Engineer: The surface this nanobody covers, on a DUF4878 domain-containing protein from Prevotellaceae, is a methionine-rich helical face bordered by strands and loops.

The target is: MTSCGGGGNTPKAVAEKAVKCLQDKDYDKFADLVYMKVKEGEDPEAGKKMLSGMMQGKADKMYEKKGGIKSYEALSEQIDESGESAVVKMKIMYGDGSDKEDDIKLKKDEQGNWKIDMGK

The starting binder, numbered sequentially rather than by an antibody scheme, is: EVQLLESGGGEVQPGGSLRLSCAASGFTLSNSYNSWYRQAPGKQREWVSVIGSDGSTYYAESVKGRFTISRDNAKNTLYLQMSSLRAEDTAVYYCAKLTFETVFELYTYWGQGTLVTVKP

Predicted complex (target, then binder):
């Protein structure tokens, strides 16, 4: 199993790592790439475990029906004027030959690291 | 149609206990991740606890050891048993269903909330 936790700190690099984690079914590492606002003194592992478990139950079913993620390509990277939010358009190719384009939203956390912004 | 209906809130003295209930319809609780959140006056909504489809449970540090999340699959009902209540537990408590809108975006179905008041 190749590591999905490496790479740089740009919106494109983080989005690519996130898709790699999904491809590898490494949902714990995927959760590490997601923005989670954690109150002072609160354990961040609870939110990560929740997300990892949700991904395991939902994403496995989604992607297995399509034969898994075969490959992916970042088509664009748009960073907003503040430099604090970004969107990466990702083309994901599946094992059954189908593909889909997803807009992956990202934001910087309090330490300047780009994270997936899954919240609405 | 997904619906979540909380009940069991009320006034209680410090150190007291309450059990909150959340009747779910339009989906099966045991097939999803379901959470309790709370919102104190003038504060942002915060996560309290979650139970996963596999039955695993997680708690915010501030309630760990005092609150217990559970579910009754036959009644499709989520519970939050609260004990050793403190003034800072005063809040509107919300039942929530967490699901994916896309694999990169979460969507939350919210109940209407039930008020818990812990008297000073």
């Amino acid at each position: 199993m190749t590591s999905c936790g490496g790479g740089g700190n740009t919106p494109k690099a983080v989005a690519e790592k996130a898709v790699k984690c999904l491809q590898d079914k490494d949902y714990d590492k995927f959760a590490d790439l997601v923005y989670m606002k954690v109150k002072e003194g609160e354990d961040p592992e609870a939110g990560k475990k929740m997300l990892s478990g949700m991904m395991q139950g939902k994403a496995d079913k989604m992607y297995e029906k399509k034969g898994g993620i075969k490959s992916y390509e970042a088509l664009s990277e748009q960073i907003d004027e503040s430099g604090e939010s970004a969107v990466v358009k990702m083309k994901i190719m599946y094992g059954d030959g189908s593909d889909k384009e997803d807009d992956i939203k990202l934001k910087k956390d309090e330490q300047g690291n780009w994270k997936i912004d899954m919240g609405k | 149609e997904v619906q979540l209906l909380e009940s069991g809130g009320g006034e209680v003295q410090p150190g007291g206990s309450l059990r909150l209930s959340c009747a779910a319809s339009g989906f099966t609780l045991s097939n999803s991740y379901n959470s309790w959140y709370r919102q104190a006056p003038g504060k942002q909504r915060e996560w309290v606890s979650v139970i996963g489809s596999d039955g695993s449970t997680y708690y915010a540090e501030s309630v760990k050891g005092r609150f217990t999340i559970s579910r009754d699959n036959a009644k499709n009902t989520l519970y939050l048993q609260m004990s050793s209540l403190r003034a800072e537990d005063t809040a509107v408590y919300y039942c929530a269903k967490l699901t994916f809108e896309t694999v990169f975006e979460l969507y939350t179905y919210w109940g209407q909330g039930t008020l818990v008041t812990v008297k000073p």

Analyst: Every structure and outcome here is computed, with nothing measured in a lab. Each design is compared with its parent, the best so far.

Engineer: Binder Leu98 rests against target Met50 and Met54. Is the interaction likely to be reinforced by L98R?

Analyst: No, it is predicted to be undermined. No reliable pose emerges; a long, charged side chain probably suits those methionines poorly.

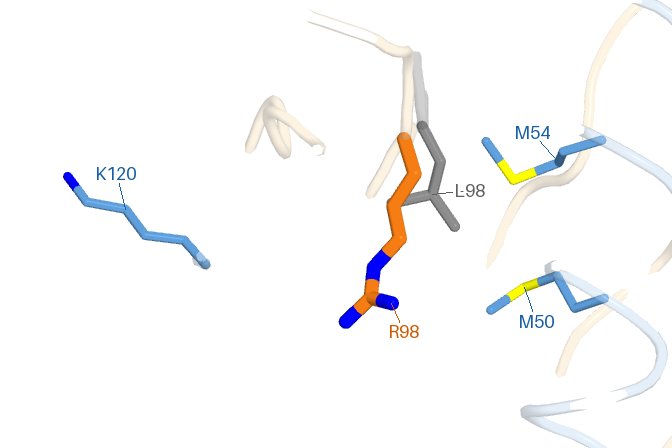
L98R near target Met50 and Met54, with the old side chain gray, the new orange and target residues blue. Dashes in these pictures mark polar contacts in a single prediction; some don't hold up in repeat predictions, and the text doesn't count them.

Engineer: Binder Tyr33, Leu98 and Phe100 share target Met54, while binder Leu106 touches target Met118. Will the target be bound less tightly after Y33A, L98V, F100M and L106Y?

Analyst: Yes, far less tightly, by prediction. The pose is uncertain, but losing two rings around target Met54 may contribute.

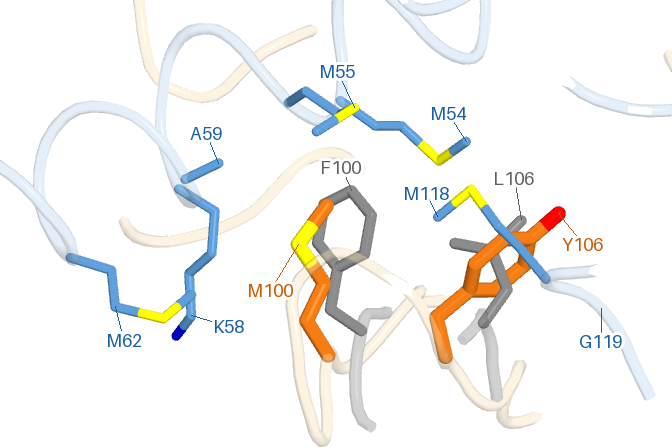
F100M and L106Y near target Met54, Met55 and Met118.

Engineer: Binder Tyr58 touches target Lys49. Does Y58R, with Y33F and L98S beside target Met54, strengthen or weaken the complex?

Analyst: Neither, as modelled, so the parent stays. Binder Arg58 and Phe33 keep those partners, while Ser98 only grazes target Met54. Binder Leu106 now reaches that methionine, perhaps compensating.

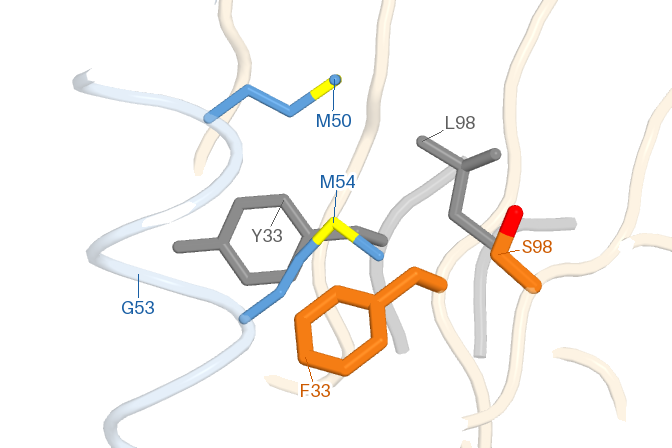
Y33F and L98S near target Met50, Gly53 and Met54.

Engineer: Binder Tyr59 grazes target Ala46, and binder Glu105 forms a salt bridge with target Lys105. What do Y59M and E105D, with Y33A and F100Y beside target Met54, do to binding?

Analyst: They greatly weaken predicted binding. Four substitutions and no dependable pose leave the cause open.

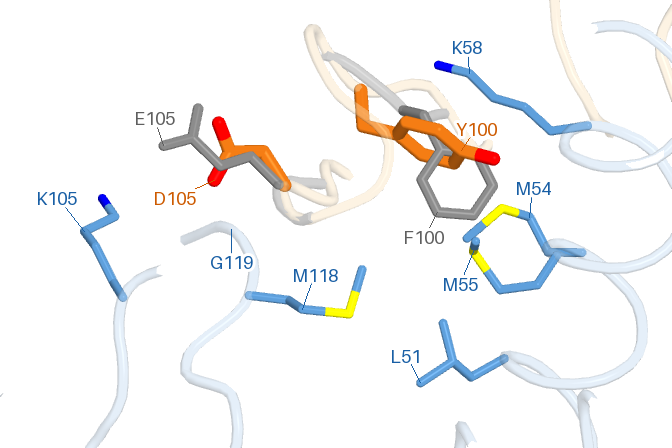
F100Y and E105D near target Met54, Met55 and Lys105.

Engineer: Binder Val50 touches target Met50, and binder Phe104 sits among target Leu22, Phe30, Ile92 and Ile104. Do V50T and F104V, with E105Y at the salt bridge, make a weaker binder?

Analyst: Yes, a weaker one is predicted. Its placement is unclear, but valine may underfill that hydrophobic pocket.

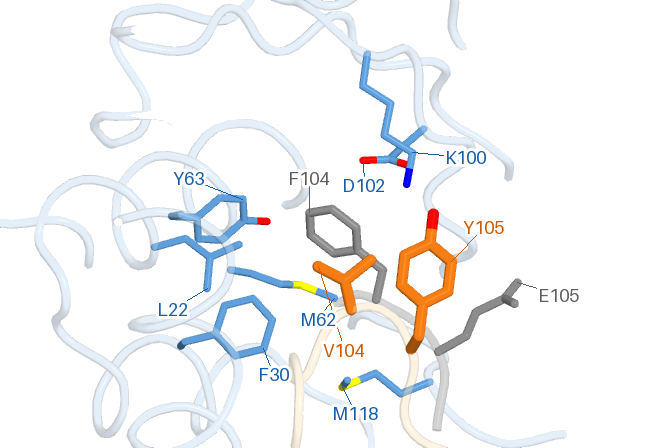
F104V and E105Y, laid onto the parent's pose, near target Leu22, Phe30 and Met118.

Engineer: Binder Val103 touches target Met62 and Tyr63. What does V103M, with E105S at the salt bridge and L106I beside target Met118, do to the strength of the complex?

Analyst: The combination strengthens the modelled complex and becomes the parent. Binder Met103 additionally reaches target Met55, Lys58 and Ala59, and binder Ile106 keeps a backbone hydrogen bond to target Met118. Broader packing by the flexible methionine plausibly outweighs the lost bridge.

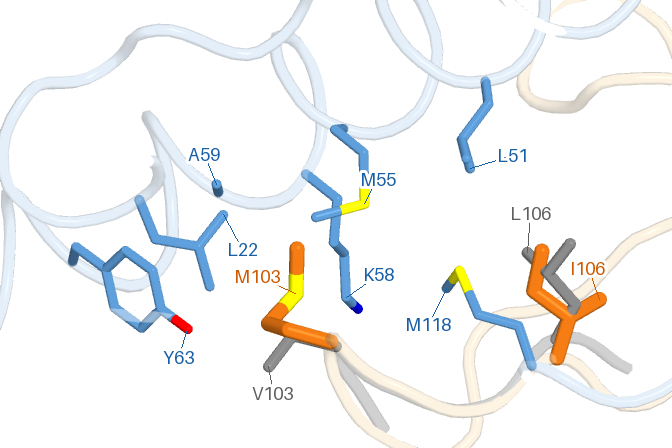
V103M and L106I near target Met55, Tyr63 and Met118.

Engineer: Binder Ile106 lies against target Met118. Is the interaction likely to be reinforced by I106M?

Analyst: No, it is predicted to stay as is, and isoleucine remains. Methionine adds contact with target Met54 and keeps the backbone bond, which may matter more than side-chain shape.

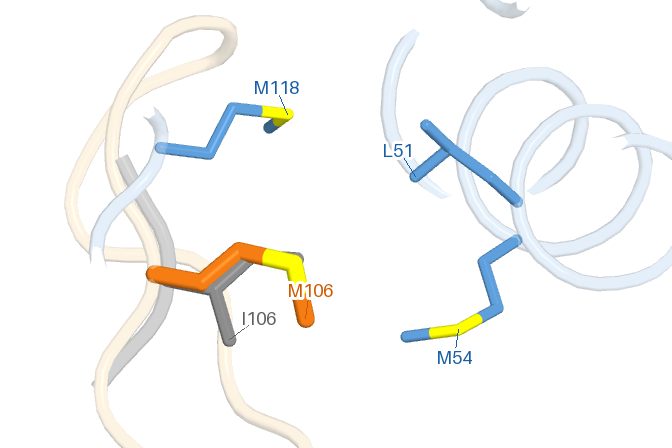
I106M near target Leu51, Met54 and Met118.

Engineer: Binder Tyr33, Leu98 and Phe100 still surround target Met54, with the tyrosine hydrogen-bonded to its backbone. Will the target be bound less tightly after Y33V, L98T and F100Y?

Analyst: Yes, much less tightly in the prediction, with no trustworthy pose. Smaller side chains and added hydroxyls may cover this greasy patch poorly.

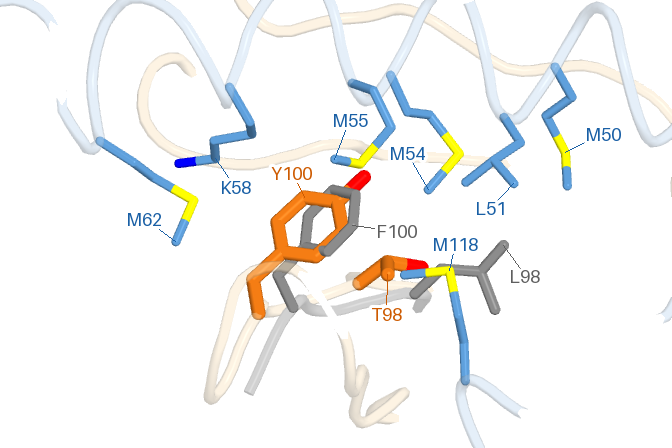
F100Y and L98T near target Met50, Met54 and Met55.

Engineer: Binder Ser53 and Glu101 lack steady contacts, and Ser105 only brushes target Met118. Do S53P, E101K and S105E strengthen or weaken the complex?

Analyst: Neither, as computed, so the parent stands. The bridge to target Lys105 returns, apparently adding little.

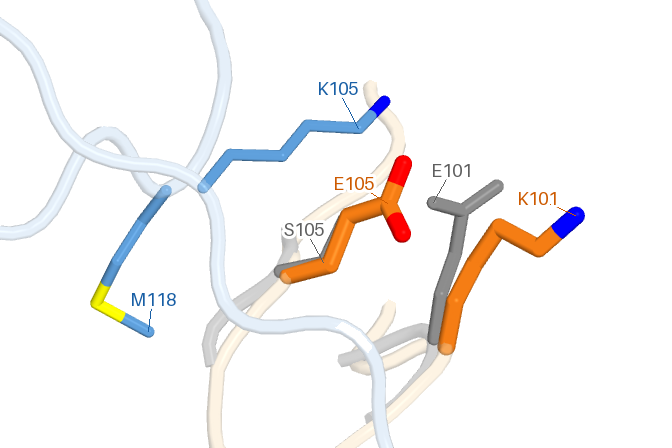
S105E and E101K, with target Lys105 and Met118.

Engineer: Binder Gly52 has no lasting contact. What does G52L do to binding?

Analyst: It strengthens predicted binding and is carried forward. Leucine covers target Gly53 and Met54. Glycine has no side chain, so the target helix probably offers room there for a hydrophobic partner.

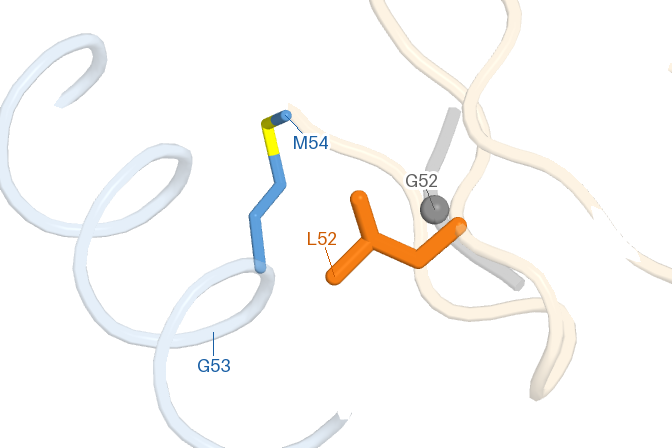
G52L near target Gly53 and Met54.

Engineer: Binder Tyr33 hydrogen-bonds to target Met54's backbone, binder Phe104 occupies the pocket, and Ile106 meets target Met118. Do Y33M, F104W and I106Y make a weaker binder?

Analyst: Yes, a weaker one is expected. Binder Trp104 and Tyr106 add hydrogen bonds, but position 33 loses its own, Met103 leaves target Met55, and like charges approach across the interface. Those costs may outweigh the additions.

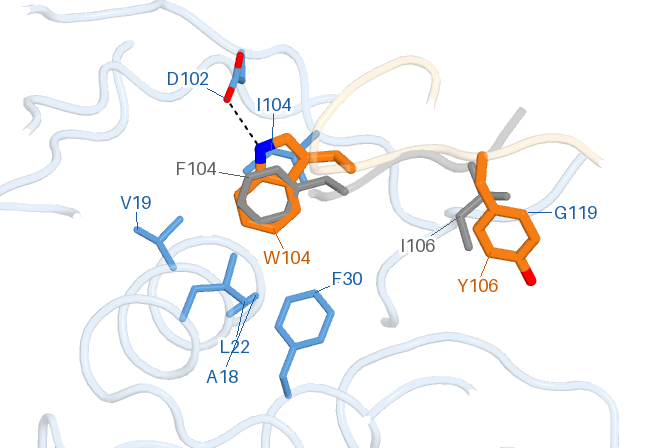
F104W and I106Y near target Leu22, Phe30, Asp102 and Gly119.

Engineer: Binder Leu29, Asn31 and Asn34, all in CDR1, make no sustained contact with the target. What do L29V, N31K and N34M do to the strength of the complex?

Analyst: They strengthen it, by prediction, and this design becomes the parent. The new residues also lack lasting target partners, so contacts don't explain the gain.

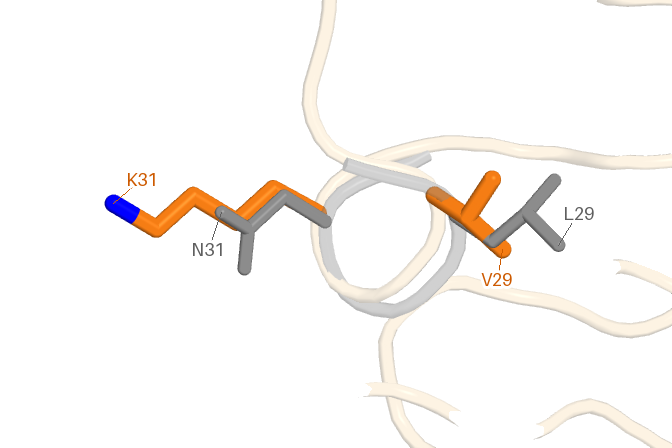
L29V and N31K, with no target residue close enough to draw.

Engineer: Binder Ser56, Thr99 and Glu101 have no consistent partner, and Thr102 grazes target Asp102. Is the interaction likely to be reinforced by S56R, T99V, E101K and T102S?

Analyst: Yes, it is predicted to be reinforced, and all four are kept. Binder Arg56 hydrogen-bonds to target Gln56 and the backbone of target Gly53. The others make little or no contact, so arginine's reach is the likeliest explanation, though it isn't tested alone.

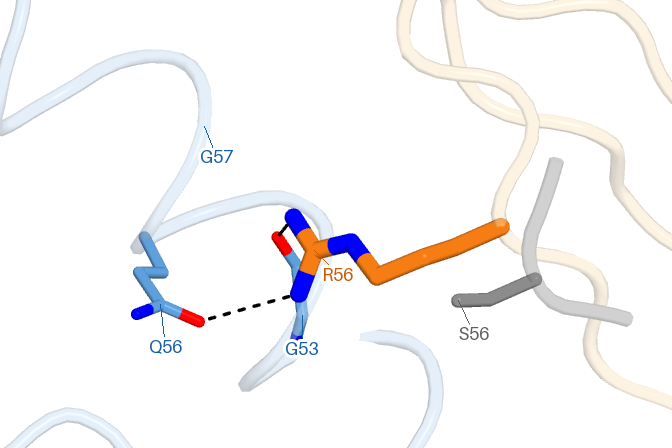
S56R near target Gly53, Gln56 and Gly57.

Engineer: Binder Leu52 and Arg56 both meet target Gly53, while binder Ser102 brushes target Lys100 and Asp102. Will the target be bound less tightly after L52V, R56N and S102T?

Analyst: Yes, less tightly, as modelled. Binder Val52 touches only target Met54, and binder Asn56 loses the hydrogen bonds. Both side chains seem too short for this stretch of helix.

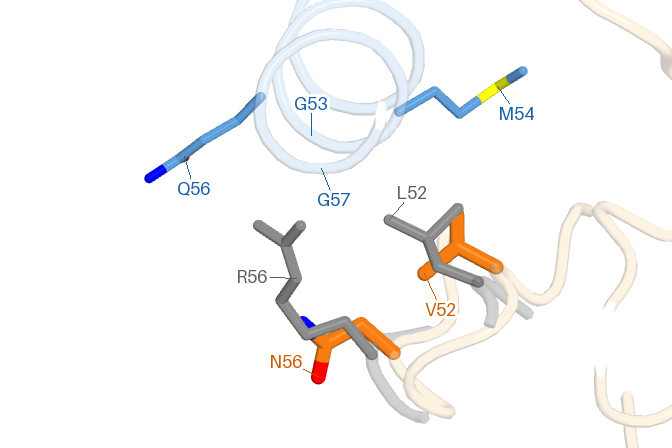
L52V and R56N near target Gly53, Met54 and Gln56.

Engineer: Binder Tyr33 and Phe100 flank target Met54 and Lys58, binder Arg56 bonds to the helix, and Ser53 has no regular partner. Do Y33A, S53A, R56Y and F100Y strengthen or weaken the complex?

Analyst: They greatly weaken the predicted complex. The hydrogen bonds from binder positions 33 and 56 vanish, and binder Tyr100 and Leu52 are off target Met54. The grip around that methionine appears to loosen.

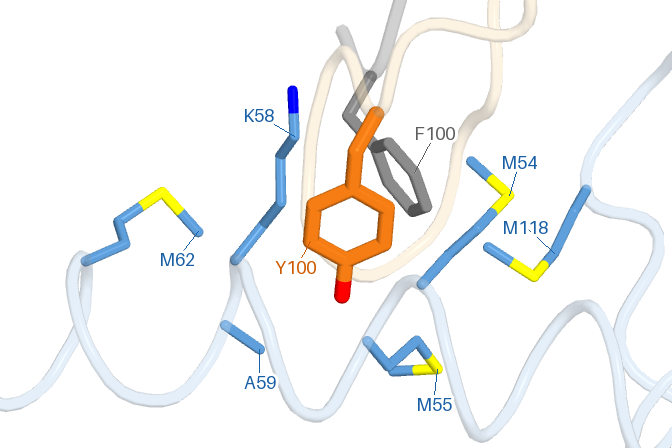
F100Y near target Met54, Met55, Lys58 and Ala59.

Engineer: Binder Leu52, Leu98 and Phe100 touch target Met54, and binder Arg56 bonds to target Gly53 and Gln56. What do L52I, R56K, L98R and F100Y do to binding?

Analyst: They sharply weaken computed binding, leaving the pose unresolved. L98R is unfavorable alone, so it probably contributes.

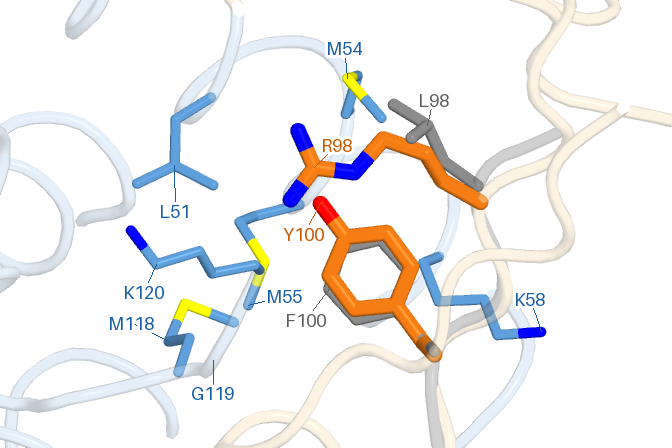
F100Y and L98R near target Met54, Met55 and Met118.

Engineer: Binder Tyr33 meets target Met54, binder Phe104 fills the pocket, and Ile106 lies against target Met118. Do Y33D, F104K and I106Y make a weaker binder?

Analyst: Yes, a far weaker one is predicted, with no reliable placement. Burying charges against hydrophobic surfaces is costly, which may be the reason.

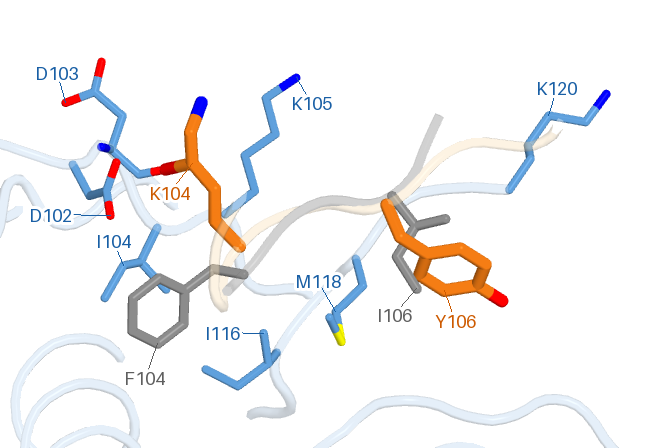
F104K and I106Y near target Asp102, Ile104 and Met118.

Engineer: Binder Val50, Arg56, Phe100 and Ile106 touch target Met50, Gln56, Met54 and Met118, respectively. What do V50L, R56T, F100N and I106M do to the strength of the complex?

Analyst: They greatly weaken the modelled complex. Binder Asn100 keeps target Lys58 but loses Met54 and Met55, and binder Thr56 loses the hydrogen bonds. Those losses probably matter more than I106M, which is neutral alone in an earlier parent.

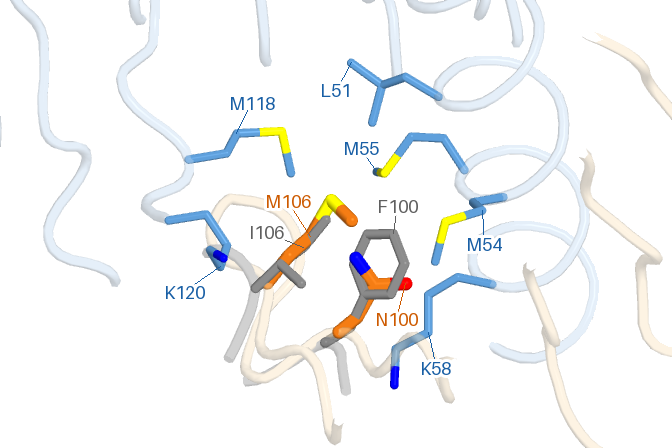
I106M and F100N near target Met54, Met55, Lys58 and Met118.

Engineer: Which design is best overall?

Analyst: The one carrying L29V, N31K, N34M, G52L, S56R, T99V, E101K, T102S, V103M, E105S and L106I. It is predicted to bind far better than the start, with a confidently modelled interface.

Its sequence is: EVQLLESGGGEVQPGGSLRLSCAASGFTVSKSYMSWYRQAPGKQREWVSVILSDGRTYYAESVKGRFTISRDNAKNTLYLQMSSLRAEDTAVYYCAKLVFKSMFSIYTYWGQGTLVTVKP

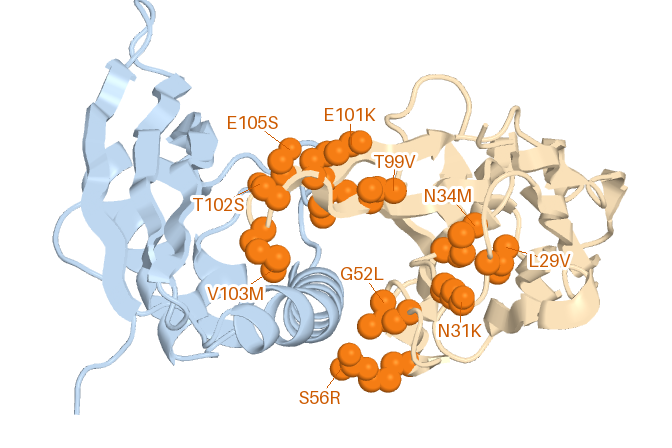
The whole final complex, with the target pale blue, the binder pale orange and side chains that differ from the start as orange spheres.

Engineer: What does this target want from a binder?

Analyst: The predictions favor hydrophobic cover around target Met54, with rings at binder positions 33 and 100 and leucine at 52. They also favor methionine at binder position 103 along the helix, phenylalanine at 104 in the pocket, and arginine at 56 for hydrogen bonds, though all three are changed only alongside other substitutions. At binder position 106, isoleucine or methionine keeps the backbone bond to target Met118, while the salt bridge from binder position 105 looks dispensable.

The predictions disfavor arginine at binder position 98, and combinations that remove the ring at 33, shorten 52 and 56, or replace Phe100 or Phe104, even with another aromatic residue.